# Reshaping a minibinder against UPF0102 protein HRbin30_01740

A phenylalanine on a helix, close to an exposed strand, marks the binding site on the bacterial UPF0102 protein HRbin30_01740. The starting design, a 63-residue minibinder, pairs its first strand with that strand and rests its sixth against the helix. Every structure here is predicted, and every verdict on binding is computed from those structures, not measured.

Target sequence, possibly a single domain: MRRKATSAATGAVGEAIACRFLESRGYRVIDRNVFCRAGELDLVAWQGDTLVFVEVKTRTSEGLRATVESVHPGKQRRLLRAAEAYLARAGLCPRETRFDVVIVTGVGEETSCTLIIGAFEDRH

Starting binder: MKRLIINQIIRNGLVTVEIYEADKPEDKKRITLPLEPGEGKIQYRDRTYKIISEDGEVSIEEV

Predicted complex (target, then binder):
Amino acid sequence: MRRKATSAATGAVGEAIACRFLESRGYRVIDRNVFCRAGELDLVAWQGDTLVFVEVKTRTSEGLRATVESVHPGKQRRLLRAAEAYLARAGLCPRETRFDVVIVTGVGEETSCTLIIGAFEDRH
Amino acid sequence: MKRLIINQIIRNGLVTVEIYEADKPEDKKRITLPLEPGEGKIQYRDRTYKIISEDGEVSIEEV
Repeated sequence: MRRKATSAATGAVGEAIACRFLESRGYRVIDRNVFCRAGELDLVAWQGDTLVFVEVKTRTSEGLRATVESVHPGKQRRLLRAAEAYLARAGLCPRETRFDVVIVTGVGEETSCTLIIGAFEDRH
Repeated sequence: MKRLIINQIIRNGLVTVEIYEADKPEDKKRITLPLEPGEGKIQYRDRTYKIISEDGEVSIEEV
């Protein structure tokens, strides 16, 4: 009831804000909250011919750490596997793929959005 | 460029846009605009970004 809405609602609000922010940057979001055996993908979007997998992080004003965190290597591997599964299932062959991070930080009516383009690389 | 960071901060009727590489935060470029209709530009390295503010919405486009 009341308690179930707080966590899920906060995540959903953060993802909606991230979608609007990405679309204002020319991304076209095509999928959300994709569940695969290998893991979850938060957002999937086109930016031109690049298919971008976007991890969304939501933070309160108390824990502003938007610019310092890297994606942990274990999480990177899970995201790579989830992206592979997504491409195979959707039958997509994009020219390029990329992994971005959006950090949404809220302070009531004041907000910040941080986009980290190419948050981690596959090998050269 | 490994990680490019674009930071959009909306506060007190203003929008601040910052652009930098994660590895070189000291090279940050910044602009602050009101949320009323207007536009601005940020030049970061060999890239130019146009910032457009309209009706409380902000867009950032590489040109």

Each trial alters the current lead, the best design up to that point. Replacements are always in the binder.

## Trial 1: I5V

Q: Binder I5, in the first strand, rests against target I116. Is the I5V variant predicted to bind worse than the starting design?

A: No, better, and it becomes the current lead. V5 leans on target V68 instead. Valine keeps the branching that suits a strand, and its smaller size may fit this hydrophobic spot more easily.

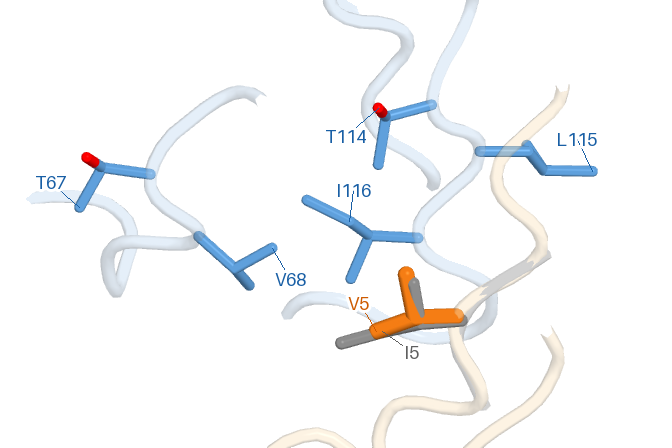
I5V near target V68 and I116, with the old side chain gray, the new one orange and target residues blue. Throughout, dashed lines are the polar contacts of just the one model drawn; a bond that most other predictions lack is treated as absent in the text.

## Trial 2: R3E

Q: Binder R3, in the loop before the first strand, lies against target A119. Which is expected to bind more tightly, the R3E variant or the current lead?

A: The current lead, by far. The variant has no reliable modelled placement. Reversing the charge near target E121 might be unfavorable, but no contacts are available to test that idea.

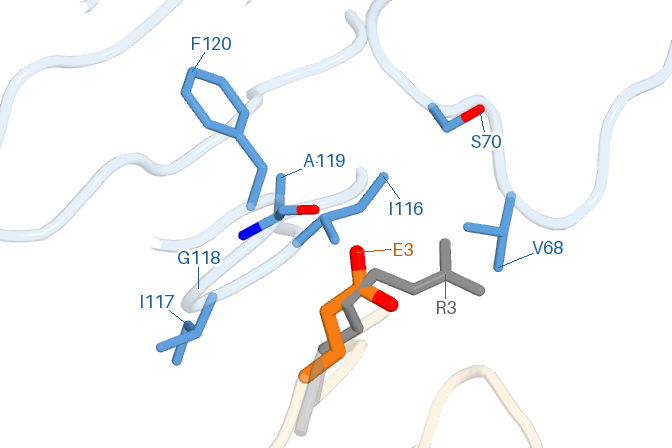
R3E with target I116, G118 and A119.

## Trial 3: I9K

Q: Binder I9, in the first strand, nestles against target L64 and R65. Would I9K make predicted binding worse or better?

A: Worse. K9 forms a salt bridge with target E62 and touches S112, but leaves its former partners. The new charge pair probably cannot repay the lost hydrophobic contact.

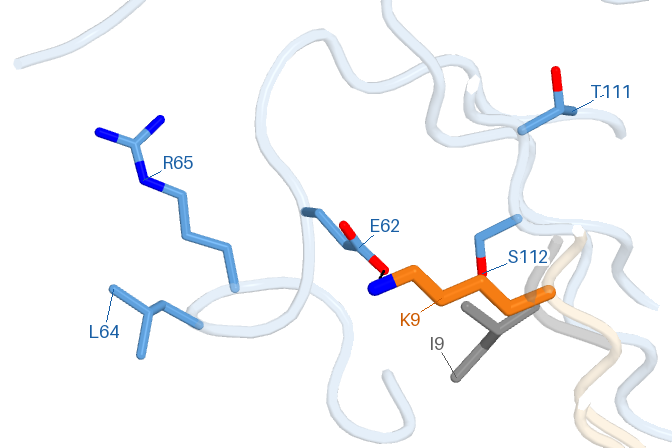
I9K with target E62, L64, R65 and S112.

## Trial 4: R3K and Y20F

Q: Binder R3 contacts target A119, and Y20, in the second strand, grazes target V68. Do R3K and Y20F together strengthen, weaken or preserve predicted binding?

A: They weaken it, by this estimate. K3 touches target I116 and A119 and hydrogen-bonds to the A119 backbone, while F20, lacking the hydroxyl, brushes A66. These contacts do not explain the decline, and either replacement could be responsible.

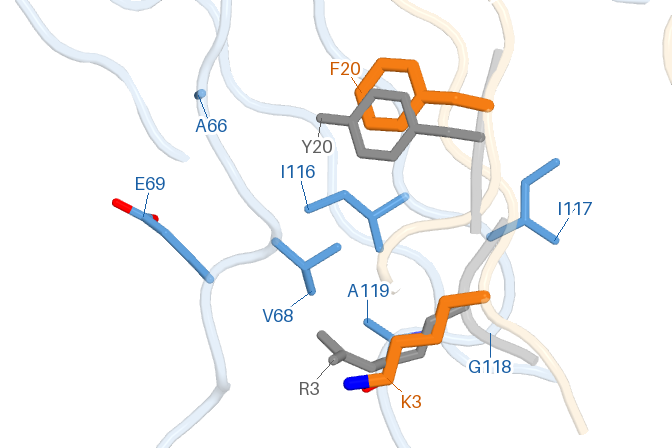
R3K and Y20F with target A66, V68, I116 and A119.

## Trial 5: Q8I and R11W

Q: In the first strand, binder Q8 rests on target F21 and pairs its backbone with C113, while R11 touches target L64 and E110. After Q8I and R11W, is the binder expected to bind more or less avidly?

A: Less avidly, it seems, and in a different pose. I8 contacts target A66 and T114, with backbone bonds to C113 and L115, and W11 moves to I117. Swapping polar side chains for hydrophobic ones may encourage this alternative arrangement.

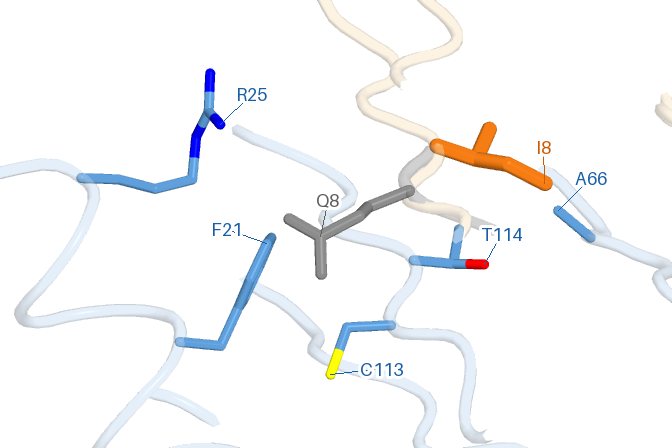
Q8I with target F21, A66, C113 and T114.

## Trial 6: I6M and Y20H

Q: Binder I6 shares a backbone hydrogen bond with target L115, and Y20 skims target V68. Is the variant with I6M and Y20H predicted to bind worse than the current lead?

A: Yes, far worse, with no dependable bound arrangement. Methionine lacks isoleucine's strand-favoring branch, and histidine is smaller and more polar than tyrosine. Either might unsettle the binder's sheet.

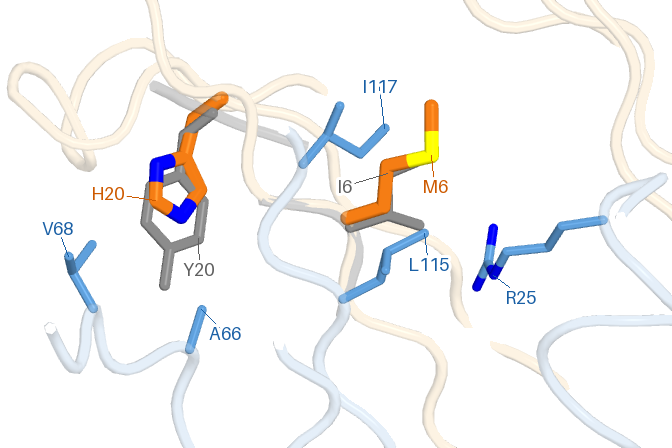
I6M and Y20H with target V68, L115 and I117.

## Trial 7: I60M and E61R

Q: In the sixth strand, binder I60 lies against target R25, and E61 has no lasting target contact. Which is predicted to bind more tightly, the variant with I60M and E61R or the current lead?

A: The variant, which becomes the current lead. Both new residues touch target R25. M60 pairs its backbone with target S24, and R61 also hydrogen-bonds to the S24 backbone, although binder N7 loses a bond to target S112. A firmer hold on the helix end plausibly explains the gain, which belongs to the pair.

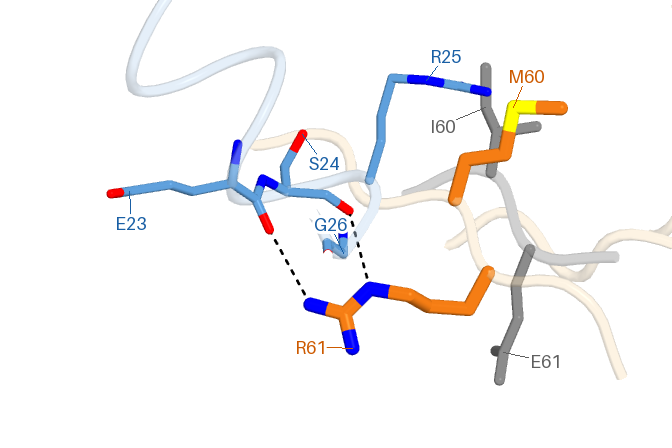
I60M and E61R with target S24 and R25.

## Trial 8: Q8I and S59E

Q: Binder Q8 meets target F21 and C113, and S59, in the sixth strand, sits against target S24. Would Q8I with S59E make modelled binding worse or better?

A: Much worse. I8 keeps the F21 contact and the C113 backbone bond, but E59 only grazes S24, and binder R61 loses its bond there. The larger, charged glutamate may disturb the helix contact. However, both variants containing Q8I fall behind, so losing glutamine's amide may also matter.

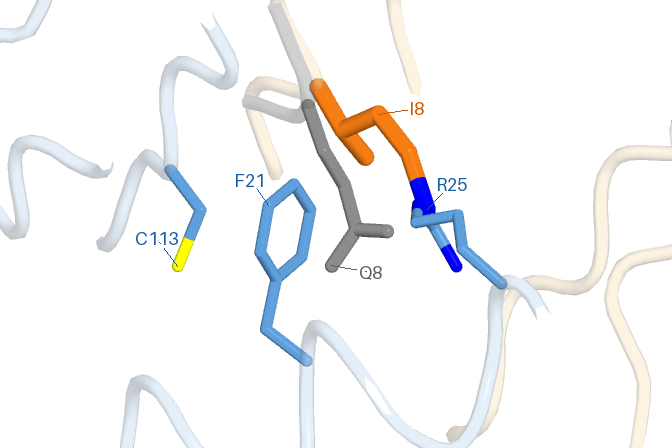
Q8I with target F21, R25 and C113.

## Trial 9: L4V and V5F

Q: Binder L4 meets target I117 through both side chain and backbone, and V5 touches target V68. Do L4V and V5F strengthen, weaken or preserve computed binding?

A: They weaken it greatly. V4 keeps the I117 contacts, and F5 reaches target V68 and I116. Elsewhere, binder E18 loses its salt bridge to target R65, and binder R30 also parts from R65. The bulky ring may displace the target loop, consistent with valine's advantage over isoleucine, though L4V could contribute.

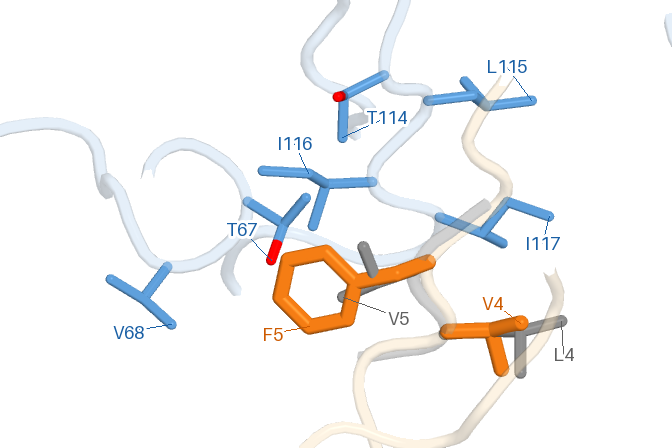
L4V and V5F with target V68, I116 and I117.

## Trial 10: L4R and E18L

Q: Binder L4 sits against target I117, and E18, in the second strand, forms a salt bridge with target R65. After L4R and E18L, is predicted binding more or less avid?

A: Far less avid, it seems, and the binder cannot be placed with confidence. One replacement puts charge at a hydrophobic contact, and the other removes an arginine's acidic partner. Either could be costly.

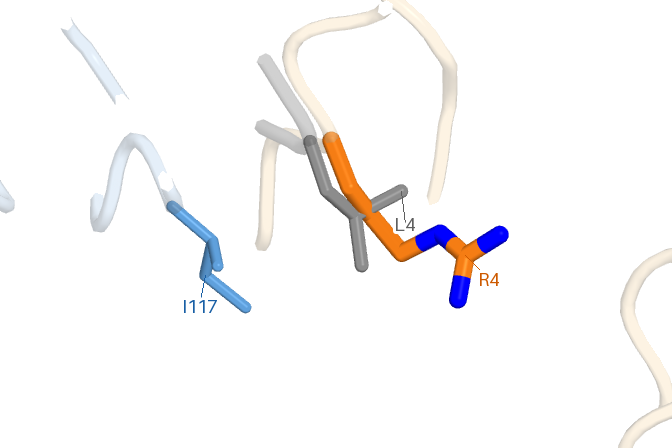
L4R with target I117.

## Trial 11: R3Y and R30Y

Q: Binder R3 touches target I116 and A119, while R30, in the third strand, sits near the similarly charged target R65. Is the variant with R3Y and R30Y expected to bind worse than the current lead?

A: Yes, much worse. Y3 spreads over target V68, I116, G118 and A119 and hydrogen-bonds to the A119 backbone, while Y30 makes no steady contact. Broader contact and less repulsion sound helpful, so the interface leaves this result unexplained.

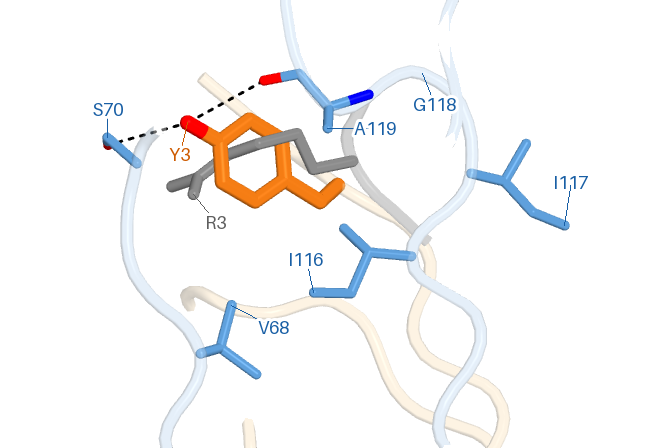
R3Y with target V68, I116, G118 and A119.

## Trial 12: Y20F and M60I

Q: Binder Y20 brushes target V68, and M60 bonds to the target S24 backbone and touches R25. Which should bind more tightly in the model, the variant with Y20F and M60I or the current lead?

A: The current lead. F20 has no steady contact, and I60 keeps R25 but loses the S24 bond. Binder N7 regains target S112 and binder A22 meets target V68, while the I6 packing against target L115 and the E18 bridge to target R65 disappear, as does binder R30's approach to R65. Those lost attractions may outweigh the gains. Y20F again accompanies a decline, so M60I cannot be singled out.

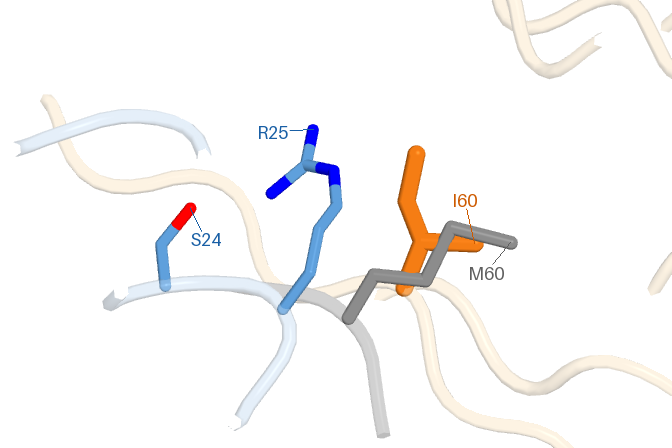
M60I with target S24 and R25.

## Trial 13: N7Q and D23E

Q: Binder N7, in the first strand, hydrogen-bonds to target T114, and D23, in a loop, has no steady target contact. Would N7Q with D23E make predicted binding worse or better?

A: Better, and this variant becomes the current lead. Q7 touches and hydrogen-bonds to both target R65 and T114, while binder E23 remains unengaged. Glutamine's extra methylene plausibly lets it link the target's strand and loop, although D23E may help indirectly.

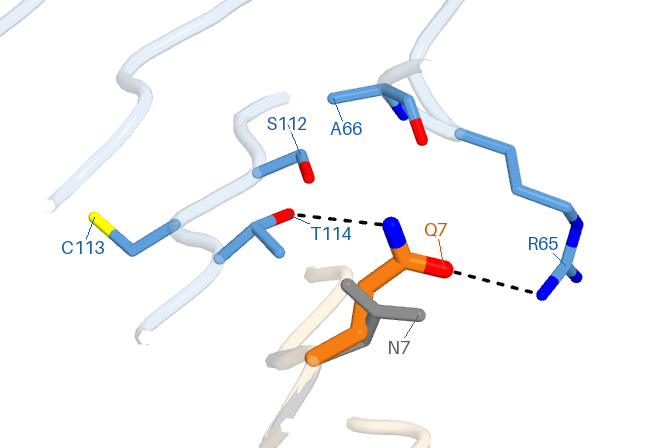
N7Q with target R65 and T114.

## Trial 14: E57S and S59G

Q: In the sixth strand, binder E57 lightly touches target R20, and S59 grazes target S24. Do E57S and S59G strengthen, weaken or preserve expected binding?

A: They weaken it, by this estimate. S57 has no lasting contact, and G59 still skims S24. Removing an acid near an arginine may cost attraction, and flexible glycine may loosen the strand.

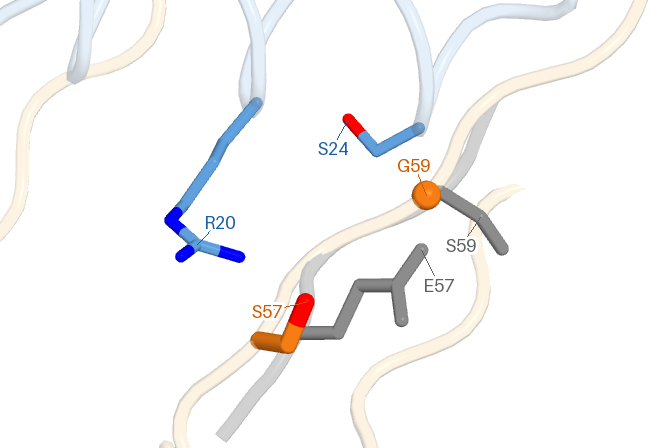
E57S and S59G with target R20 and S24.

## Trial 15: N12K

Q: Binder N12, in the loop after the first strand, just reaches target E110. After N12K, is the binder predicted to bind more or less avidly?

A: Apparently neither; binding looks about the same, and the current lead stays. K12 only brushes E110, without a salt bridge, and binder Q7 trades its target R65 contacts for a bond to the A66 backbone. The lysine is probably too peripheral to add much.

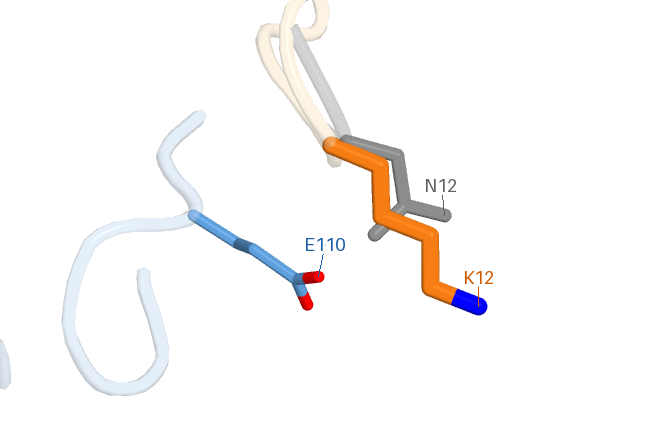
N12K with target E110.

## Trial 16: R11M and E18R

Q: Binder R11 touches target L64 and forms a salt bridge with E110, while binder E18 pairs with target R65. Is the variant with R11M and E18R predicted to bind worse than the current lead?

A: Yes, far worse. M11 merely touches E110, and R18 has no steady contact. Binder Q7 loses target R65, and binder K28 no longer sits near it. Giving up the charge pairs is the likely cost, though their shares cannot be separated.

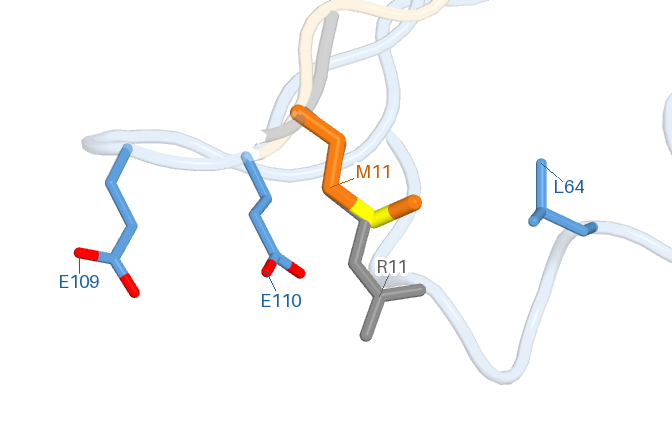
R11M with target L64 and E110.

## Trial 17: N12K and A22L

Q: Binder loop residues N12 and A22 make glancing contact with target E110 and V68, respectively. Which is expected to bind more tightly, the variant with N12K and A22L or the current lead?

A: The current lead. K12 has no steady contact, and L22 presses on target V68, which binder V5 loses. Binder Q7 leaves target R65, while binder R3 gains target G118 and a bond to the A119 backbone. Since N12K alone is about neutral, A22L is the likelier cause, perhaps by competing with V5.

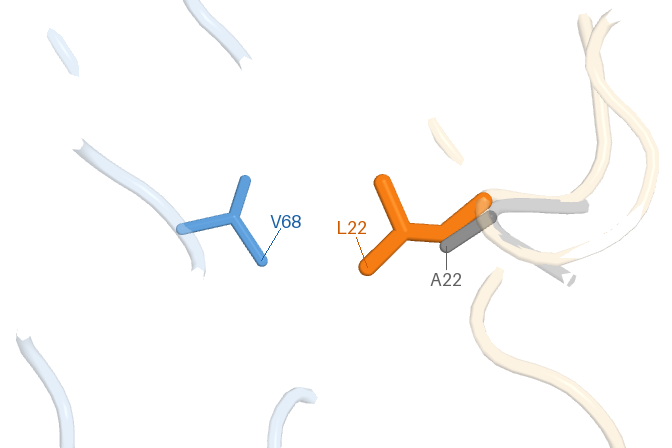
A22L with target V68.

## The final design

The best design comes from trial 13. It carries I5V, N7Q, D23E, I60M and E61R, has a confidently modelled interface, and is predicted to bind far better than the start.

Final binder: MKRLVIQQIIRNGLVTVEIYEAEKPEDKKRITLPLEPGEGKIQYRDRTYKIISEDGEVSMREV

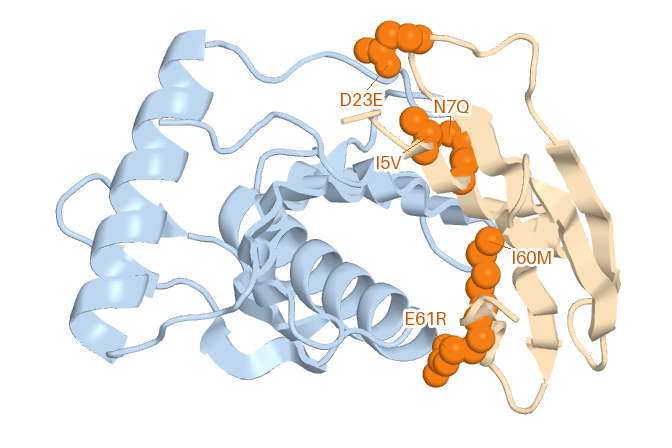
The final complex, with the target pale blue, the binder pale orange and side chains that differ from the start as orange spheres.

## What this target wants

The predictions favor a paired strand, with binder L4, I6, Q8 and I10 making backbone bonds to target I117, L115, C113 and T111. They favor aliphatic side chains at binder positions 4, 6 and 9, against target I117, L115 and L64, and a small valine at position 5 against V68.

Around that core, the preferred designs have binder Q7 linking target R65 and T114, Q8 by target F21 and R25, and salt bridges from binder R11 to target E110 and binder E18 to target R65. Binder V58, M60 and R61 hold the helix end at target S24, and R3 outperforms every alternative tried.

The predictions discourage charge at binder positions 4 and 9, bulk near target V68, loss of the salt bridges, and glutamate or glycine at binder position 59. Most of these warnings rest on paired replacements, so blame for any single residue remains tentative.